The target was an LppP/LprE family lipoprotein from Corynebacterium.

Target sequence: MAGTVDATAEAADVCMTNADDPAIVEGNAALNRDHSTAHGDWTYTGDSNFNHCSDLTYAVATQGGQGNGAPLTVLMLFHQGQYVGIDSNHPQHAERVTANPDGSITVVYRDVEAQNIAGAPNADAHEYTSEVTYFWDGEKVDHHGRIPNLSYPEF

Starting binder sequence: GPSIFARMSPEEKARLKELLESPDNAEEAIQFMKDWAQRAINDTENVSAAERAAAQRFLNFAKLFEEYLNPETFESMREILVAFLDQ

In silico complex, binder last:
């Protein structure tokens, strides 16, 4: 099977986005080994810009647990196709994930801390967000912006 | 909707902001927040039911923050609080 594939064509294909890449399944297994919770395992949603060439790509996983009417999220992070960890090991809800042209990834998180500090009811939860941009700094994943919800326990 | 900080007087805001200038004052800042929220919760004559519910949510957060207080959580809380206090 593998020995009959044109190597030139295969090289181009590994740099293209593939949200069904087997490496995401391997990352999901590592995520569940390292970061399982009382609510059970994380399940990949299909939302990914994964490829084997980019310095930073993501794949979103979710599990139950409704704080503000939405499931918890985690981003699996990959460097050149290799799983390197997650965005945050605190409870988060990523409302939006955007892959930027420069290879960074911007996440808009629901900011439960800010909502509660304001005393705002869940009907207003959408007004409280924090924007964080993750990037590969040449050695590791780093970020700018405030990762929210750090006052809630790690998983 | 409007934040609970609309109920905090300019003097109360200034005091809380002063306490938040240093992590050395973190326990006092937390106690200030808890005391302020409890006064609002208890004031059924001058504070509406909606505002008392907002104060209860704020109090619950102050208690959670107290339980998980460390340098990282202090800085996160301070950033949020100062943004609201400066509005």
């Amino acid at each position: 099977m593998a020995g009959t594939v044109d190597a030139t064509a295969e090289a181009a294909d590994v740099c293209m986005t593939n949200a069904d890449d087997p490496a995401i399944v391997e990352g999901n297994a590592a995520l569940n080994r390292d970061h399982s919770t009382a609510h059970g395992d994380w399940t990949y949603t299909g939302d990914s810009n994964f490829n084997h060439c980019s310095d930073l790509t993501y794949a979103v996983a979710t599990q139950g647990g409704q704080g503000n009417g939405a499931p918890l999220t985690v981003l699996m992070l990959f460097h050149q196709g290799q799983y390197v960890g997650i965005d945050s090991n605190h409870p988060q809800h990523a409302e939006r994930v955007t892959a930027n042209p420069d290879g960074s990834i911007t996440v808009v998180y629901r900011d439960v801390e800010a909502q509660n500090i304001a005393g705002a009811p869940n009907a207003d939860a959408h007004e409280y967000t924090s924007e964080v941009t993750y990037f590969w700094d040449g050695e590791k994943v780093d970020h700018h912006g405030r990762i929210p919800n750090l006052s809630y326990p790690e998983f | 909707g409007p934040s609970i900080f609309a109920r905090m007087s300019p003097e109360e805001k200034a005091r809380l902001k002063e306490l938040l200038e240093s992590p050395d004052n973190a326990e006092e800042a937390i106690q200030f927040m808890k005391d302020w929220a409890q006064r609002a919760i208890n004031d059924t004559e001058n504070v509406s039911a909606a505002e008392r519910a907002a104060a209860q949510r704020f109090l619950n957060f102050a208690k959670l923050f107290e339980e998980y207080l460390n340098p990282e959580t202090f800085e996160s809380m301070r950033e949020i609080l100062v943004a609201f206090l400066d509005q």

All structures and effects on binding described here were predicted from computed models of the complex, and none was measured.

## Step 1: Y68R

Y68R, in the binder's third helix, ranked higher than the starting design and became the parent sequence. Tyr68 had rested against the target's Pro153, and arginine kept that contact while also reaching Ser151. Its long, flexible side chain may have followed this target loop more easily than a rigid ring could.

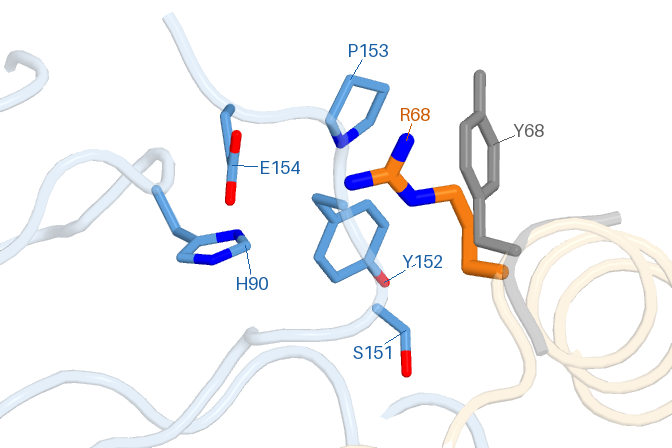
Y68R beside target residues Ser151, Tyr152, Pro153 and Glu154, with the old side chain in gray, the new one in orange and the target's residues in blue. Each close-up shows one of several predicted models, with close polar atoms joined by dashes; the description keeps to bonds found in a majority of the models.

## Step 2: I80K

I80K, in helix 4, brought a large predicted loss and was discarded. Ile80 had nestled among the target's Glu113, Ala114, Ile117 and Arg146, whereas the lysine variant could not be placed reliably on the target. Burying a charge beside Ala114 and Ile117, and near the like-charged Arg146, probably cost more than any attraction to Glu113 could repay.

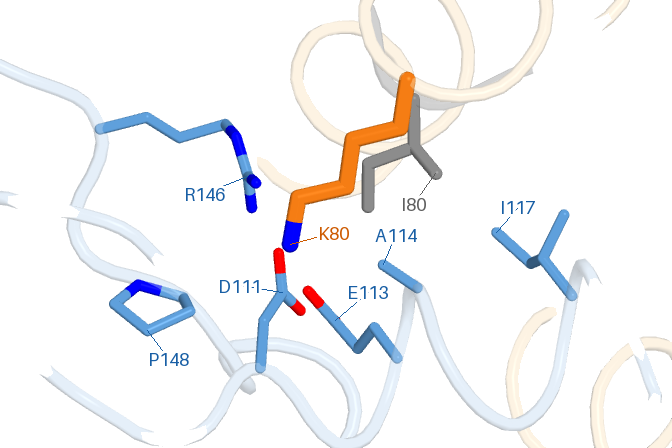
I80K overlaid on the parent's pose, near target residues Glu113, Ala114, Ile117 and Arg146.

## Step 3: S76Q

With S76Q, also in helix 4, the design ranked far below the parent sequence, so serine stayed. Ser76 had only grazed the target's Glu113 and Arg146, yet glutamine left the model without a dependable binding arrangement. The longer side chain may have lacked room, since even a residue that makes little contact can occupy a tight space.

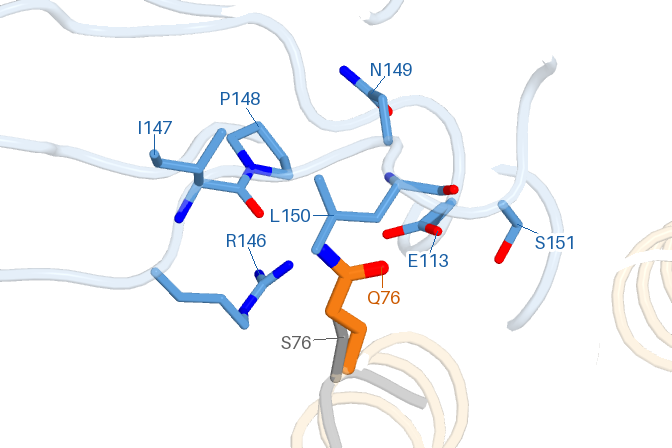
S76Q superimposed on the parent's pose, with the target's Glu113 and its stretch from Arg146 to Ser151.

## Step 4: R57A

Predicted binding was sharply reduced by R57A in helix 3, and the replacement was dropped. Arg57 had lain along the target's Gly119, Ala120 and Pro121 and formed a hydrogen bond to the backbone of Gly119. A methyl side chain can neither span that loop nor donate the bond, which likely explains why the alanine variant gave no convincing complex.

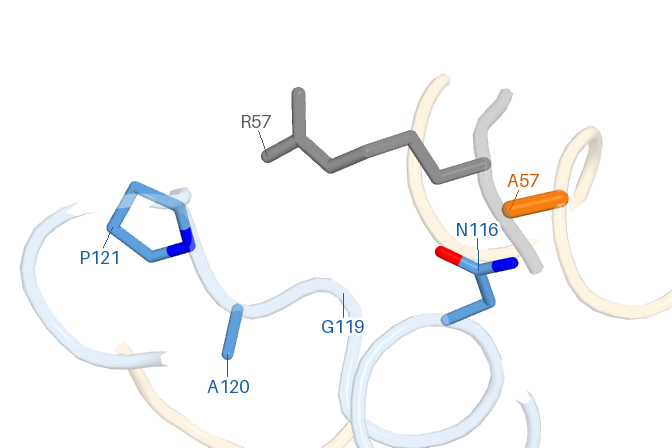
R57A next to target residues Asn116, Gly119, Ala120 and Pro121.

## Step 5: L81M

L81M, in helix 4, left predicted binding essentially unchanged, and leucine was retained. Leu81 had pressed against the target's Ile117, which methionine only brushed. The binder's Arg57 also lost its packing against target Gly119. The position seemed to tolerate another hydrophobic residue of similar size, even with a looser fit.

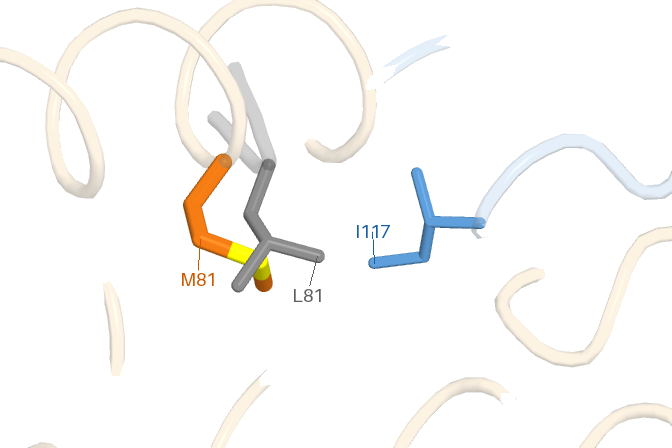
L81M beside the target's Ile117.

## Step 6: L64M

The helix 3 replacement L64M ranked about level with the parent sequence and was not carried forward. Leu64 had leaned on the target's Tyr152, and methionine touched both Tyr152 and Ser151. Elsewhere, the binder's Phe84 lost contact with target Ala114, so the small changes may have offset each other.

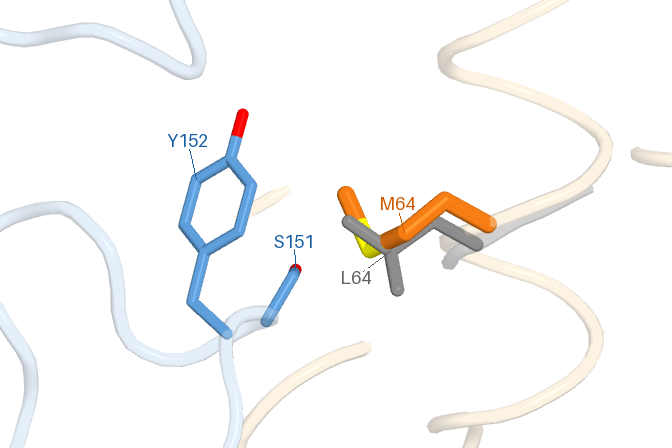
L64M with target residues Ser151 and Tyr152.

## Step 7: F65Y

F65Y, in helix 3, produced no clear predicted gain or loss, so phenylalanine remained. Tyrosine preserved the contact of Phe65 with the target's Ser151 and added both packing and a hydrogen bond to Glu113. Meanwhile, the binder's Arg57 traded packing on target Gly119 for Asn116. A new hydrogen bond must make up for the water its partners give up, and this one may only have broken even.

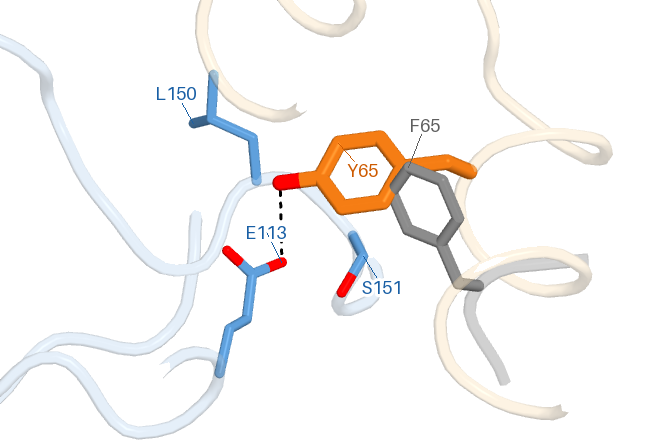
F65Y near target residues Glu113, Leu150 and Ser151.

## Step 8: L64Y

L64Y ranked much lower than the parent sequence and was set aside. Leucine had met the target's Tyr152 from helix 3, but with tyrosine the binder's placement became uncertain. Because methionine had been tolerated here, the site probably accommodated aliphatic side chains better than a broad, rigid ring with a polar tip.

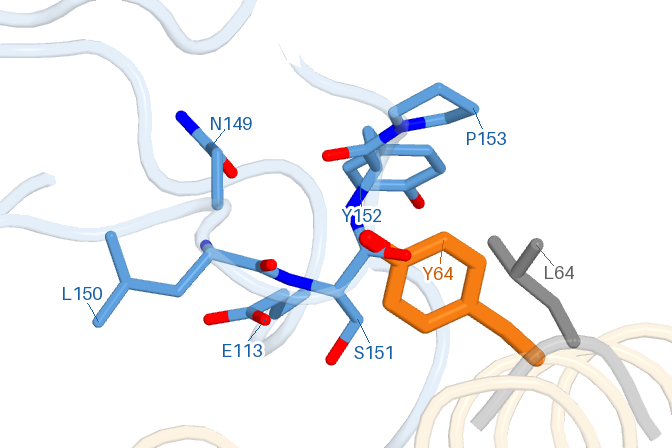
L64Y laid over the parent's pose, with the target's Glu113 and its loop from Asn149 to Pro153.

## Step 9: R68L

A large predicted loss followed R68L in helix 3, and arginine was kept. Arg68 had contacted the target's Ser151 and Pro153, while the leucine variant found no well-defined position on the target. Both tyrosine and arginine reach farther than leucine and end in polar groups, suggesting that this site called for length, a polar end, or both.

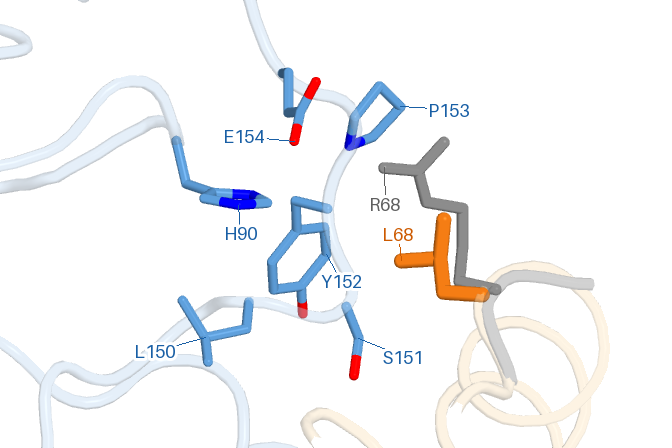
R68L overlaid on the parent's pose, beside the target's His90 and its loop from Leu150 to Glu154.

## Step 10: F5V

F5V, in the loop near the binder's amino terminus, greatly reduced predicted binding and was not adopted. Phe5 had lain against the target's Ile117, and with valine no trustworthy model of the complex emerged. Valine is short and branches next to the backbone, so it may have failed to reach Ile117 or to support the shape of the binder's loop.

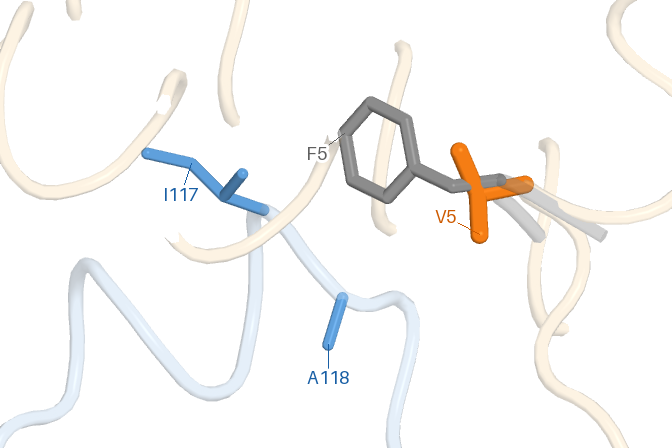
F5V superimposed on the parent's pose, near target residues Ile117 and Ala118.

## Step 11: F5L

F5L gave a large predicted gain and joined Y68R in the parent sequence. Leucine made only glancing contact with the target's Ile117, less than phenylalanine had, but the neighboring binder residue Ile4 now settled against target Ala118. One reading is that leucine was compact enough to let the loop sit better while retaining reach that valine lacked. The benefit would then have come through a neighbor of the replaced residue.

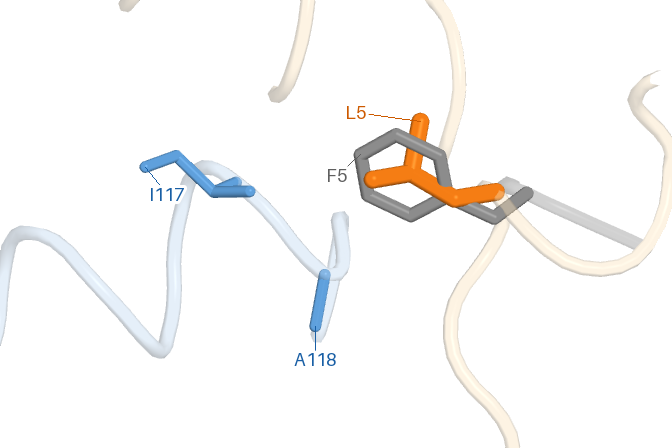
F5L beside target residues Ile117 and Ala118.

## Step 12: A54L

With A54L in helix 3, the design ranked far lower, and alanine stayed. Both side chains touched the target's Gly119, but contacts changed across the interface. The binder lost the hydrogen bond from Arg57 to the backbone of target Gly119, the backbone hydrogen bond from Gly1 to target Glu127, and the packing of Ile4 on target Ala118.

New contacts from binder Phe65 to target Ser151 and from binder Arg68 to target Tyr152 did not compensate. Glycine allows a close approach, and the bulkier leucine probably levered the binder out of that snug position.

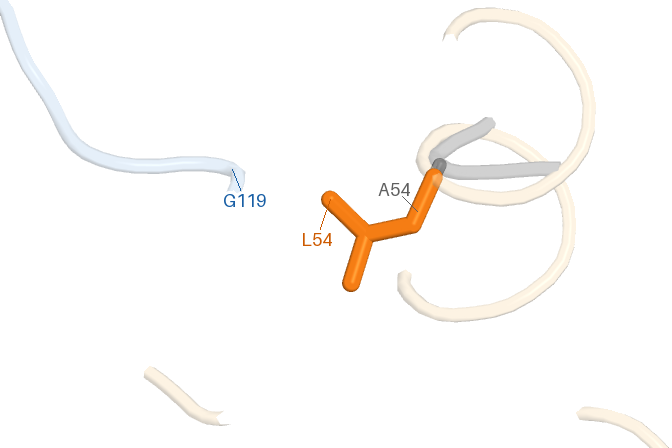
A54L at the target's Gly119, with the parent binder laid onto the variant's pose.

## Step 13: F61Q

Predicted binding improved with F61Q in helix 3, which entered the parent sequence. Glutamine kept the contacts that Phe61 had made with the target's Glu113, Asn116 and Ile117, and added hydrogen bonds to Asn116 and Ser151. Nearby, binder Phe58 gained a backbone-to-backbone hydrogen bond with target Asn116, and binder Phe65 came against target Glu113 and Ser151. This largely polar patch appeared better matched by an amide, which can both donate and accept hydrogen bonds, than by a phenyl ring.

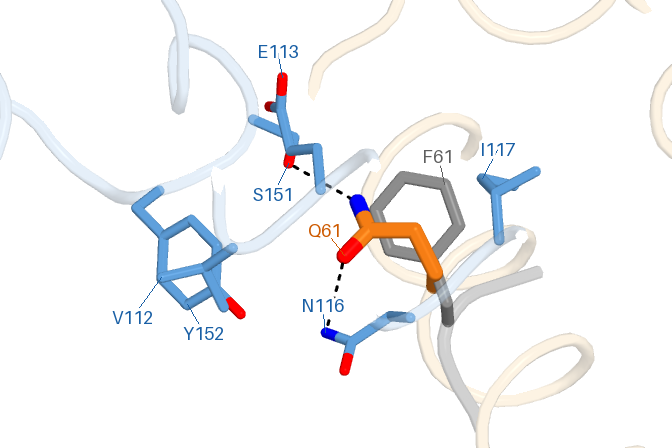
F61Q among target residues Glu113, Asn116, Ile117 and Ser151.

## Step 14: Q61L

Q61L caused a large predicted loss, so glutamine was retained. Leucine still touched the target's Glu113, Asn116 and Ile117 but could not form the hydrogen bonds to Asn116 and Ser151. The binder's Arg57 also lost its packing on target Gly119 and Ala120. Since both phenylalanine and leucine ranked below glutamine, its advantage likely lay in polar bonding more than in simply being smaller than a ring.

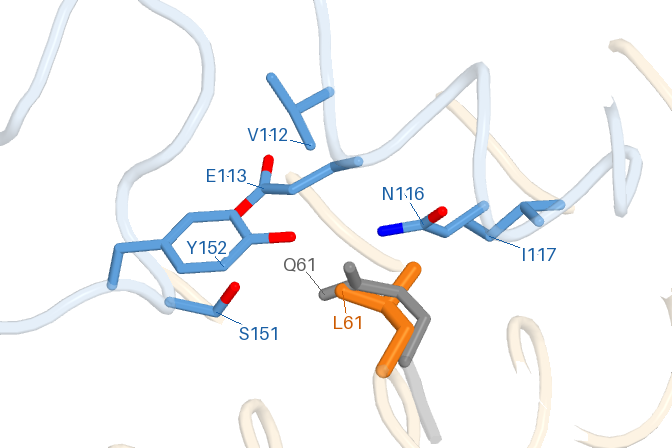
Q61L among target residues Glu113, Asn116, Ile117 and Ser151.

## Step 15: F65Y

F65Y, now made in a parent sequence carrying Leu5 and Gln61, again left the ranking about unchanged and was not kept. Phe65 already lay against the target's Glu113 and Ser151. Tyrosine held those contacts, reached Ile117 and formed a hydrogen bond to Glu113. In both backgrounds, the hydroxyl seemed to add little to what the ring supplied.

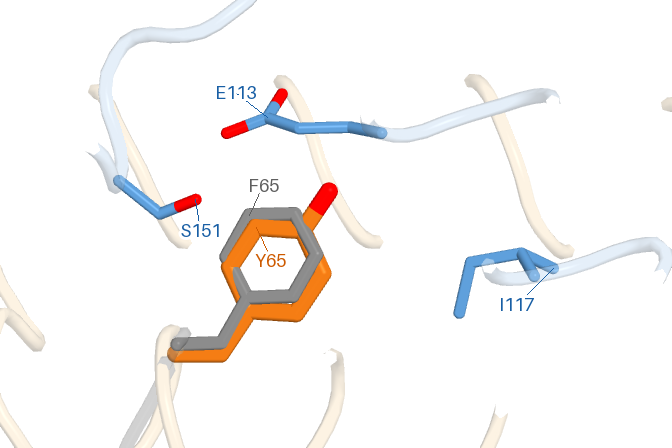
F65Y with target residues Glu113, Ile117 and Ser151.

## What the predictions favored

The best design carried F5L+F61Q+Y68R and ranked far higher than the start, with a confidently modelled interface.

Final binder sequence: GPSILARMSPEEKARLKELLESPDNAEEAIQFMKDWAQRAINDTENVSAAERAAAQRFLNQAKLFEERLNPETFESMREILVAFLDQ

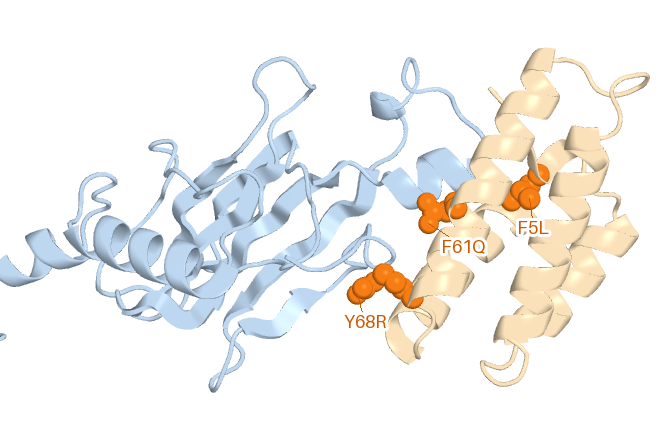
The whole final complex, with the target in pale blue, the binder in pale orange and the side chains that differ from the start as orange spheres.

The predictions favored a binder that covered the target's Ala114, Ile117 and Ala118 with hydrophobic side chains, supplied by Ile4, Phe58, Ile80, Leu81 and Phe84. Leucine was the best residue tried at binder position 5. Along the target loop from Gly119 to Pro121, they favored a small residue at position 54 and an arginine at 57 able to bond to the backbone.

On the more polar side, the preferred binder had glutamine at 61 bridging the target's Asn116 and Ser151, leucine or methionine at 64, phenylalanine or tyrosine at 65, and arginine at 68. Binder Glu79 formed a salt bridge with target Arg146, and binder Glu72 and Thr73 met target Leu150, although no replacement tested these contacts.

The predictions argued against added bulk at binder positions 54 and 76, tyrosine at 64, a positive charge at 80, valine at 5, and nonpolar side chains in place of Arg57, Gln61 or Arg68.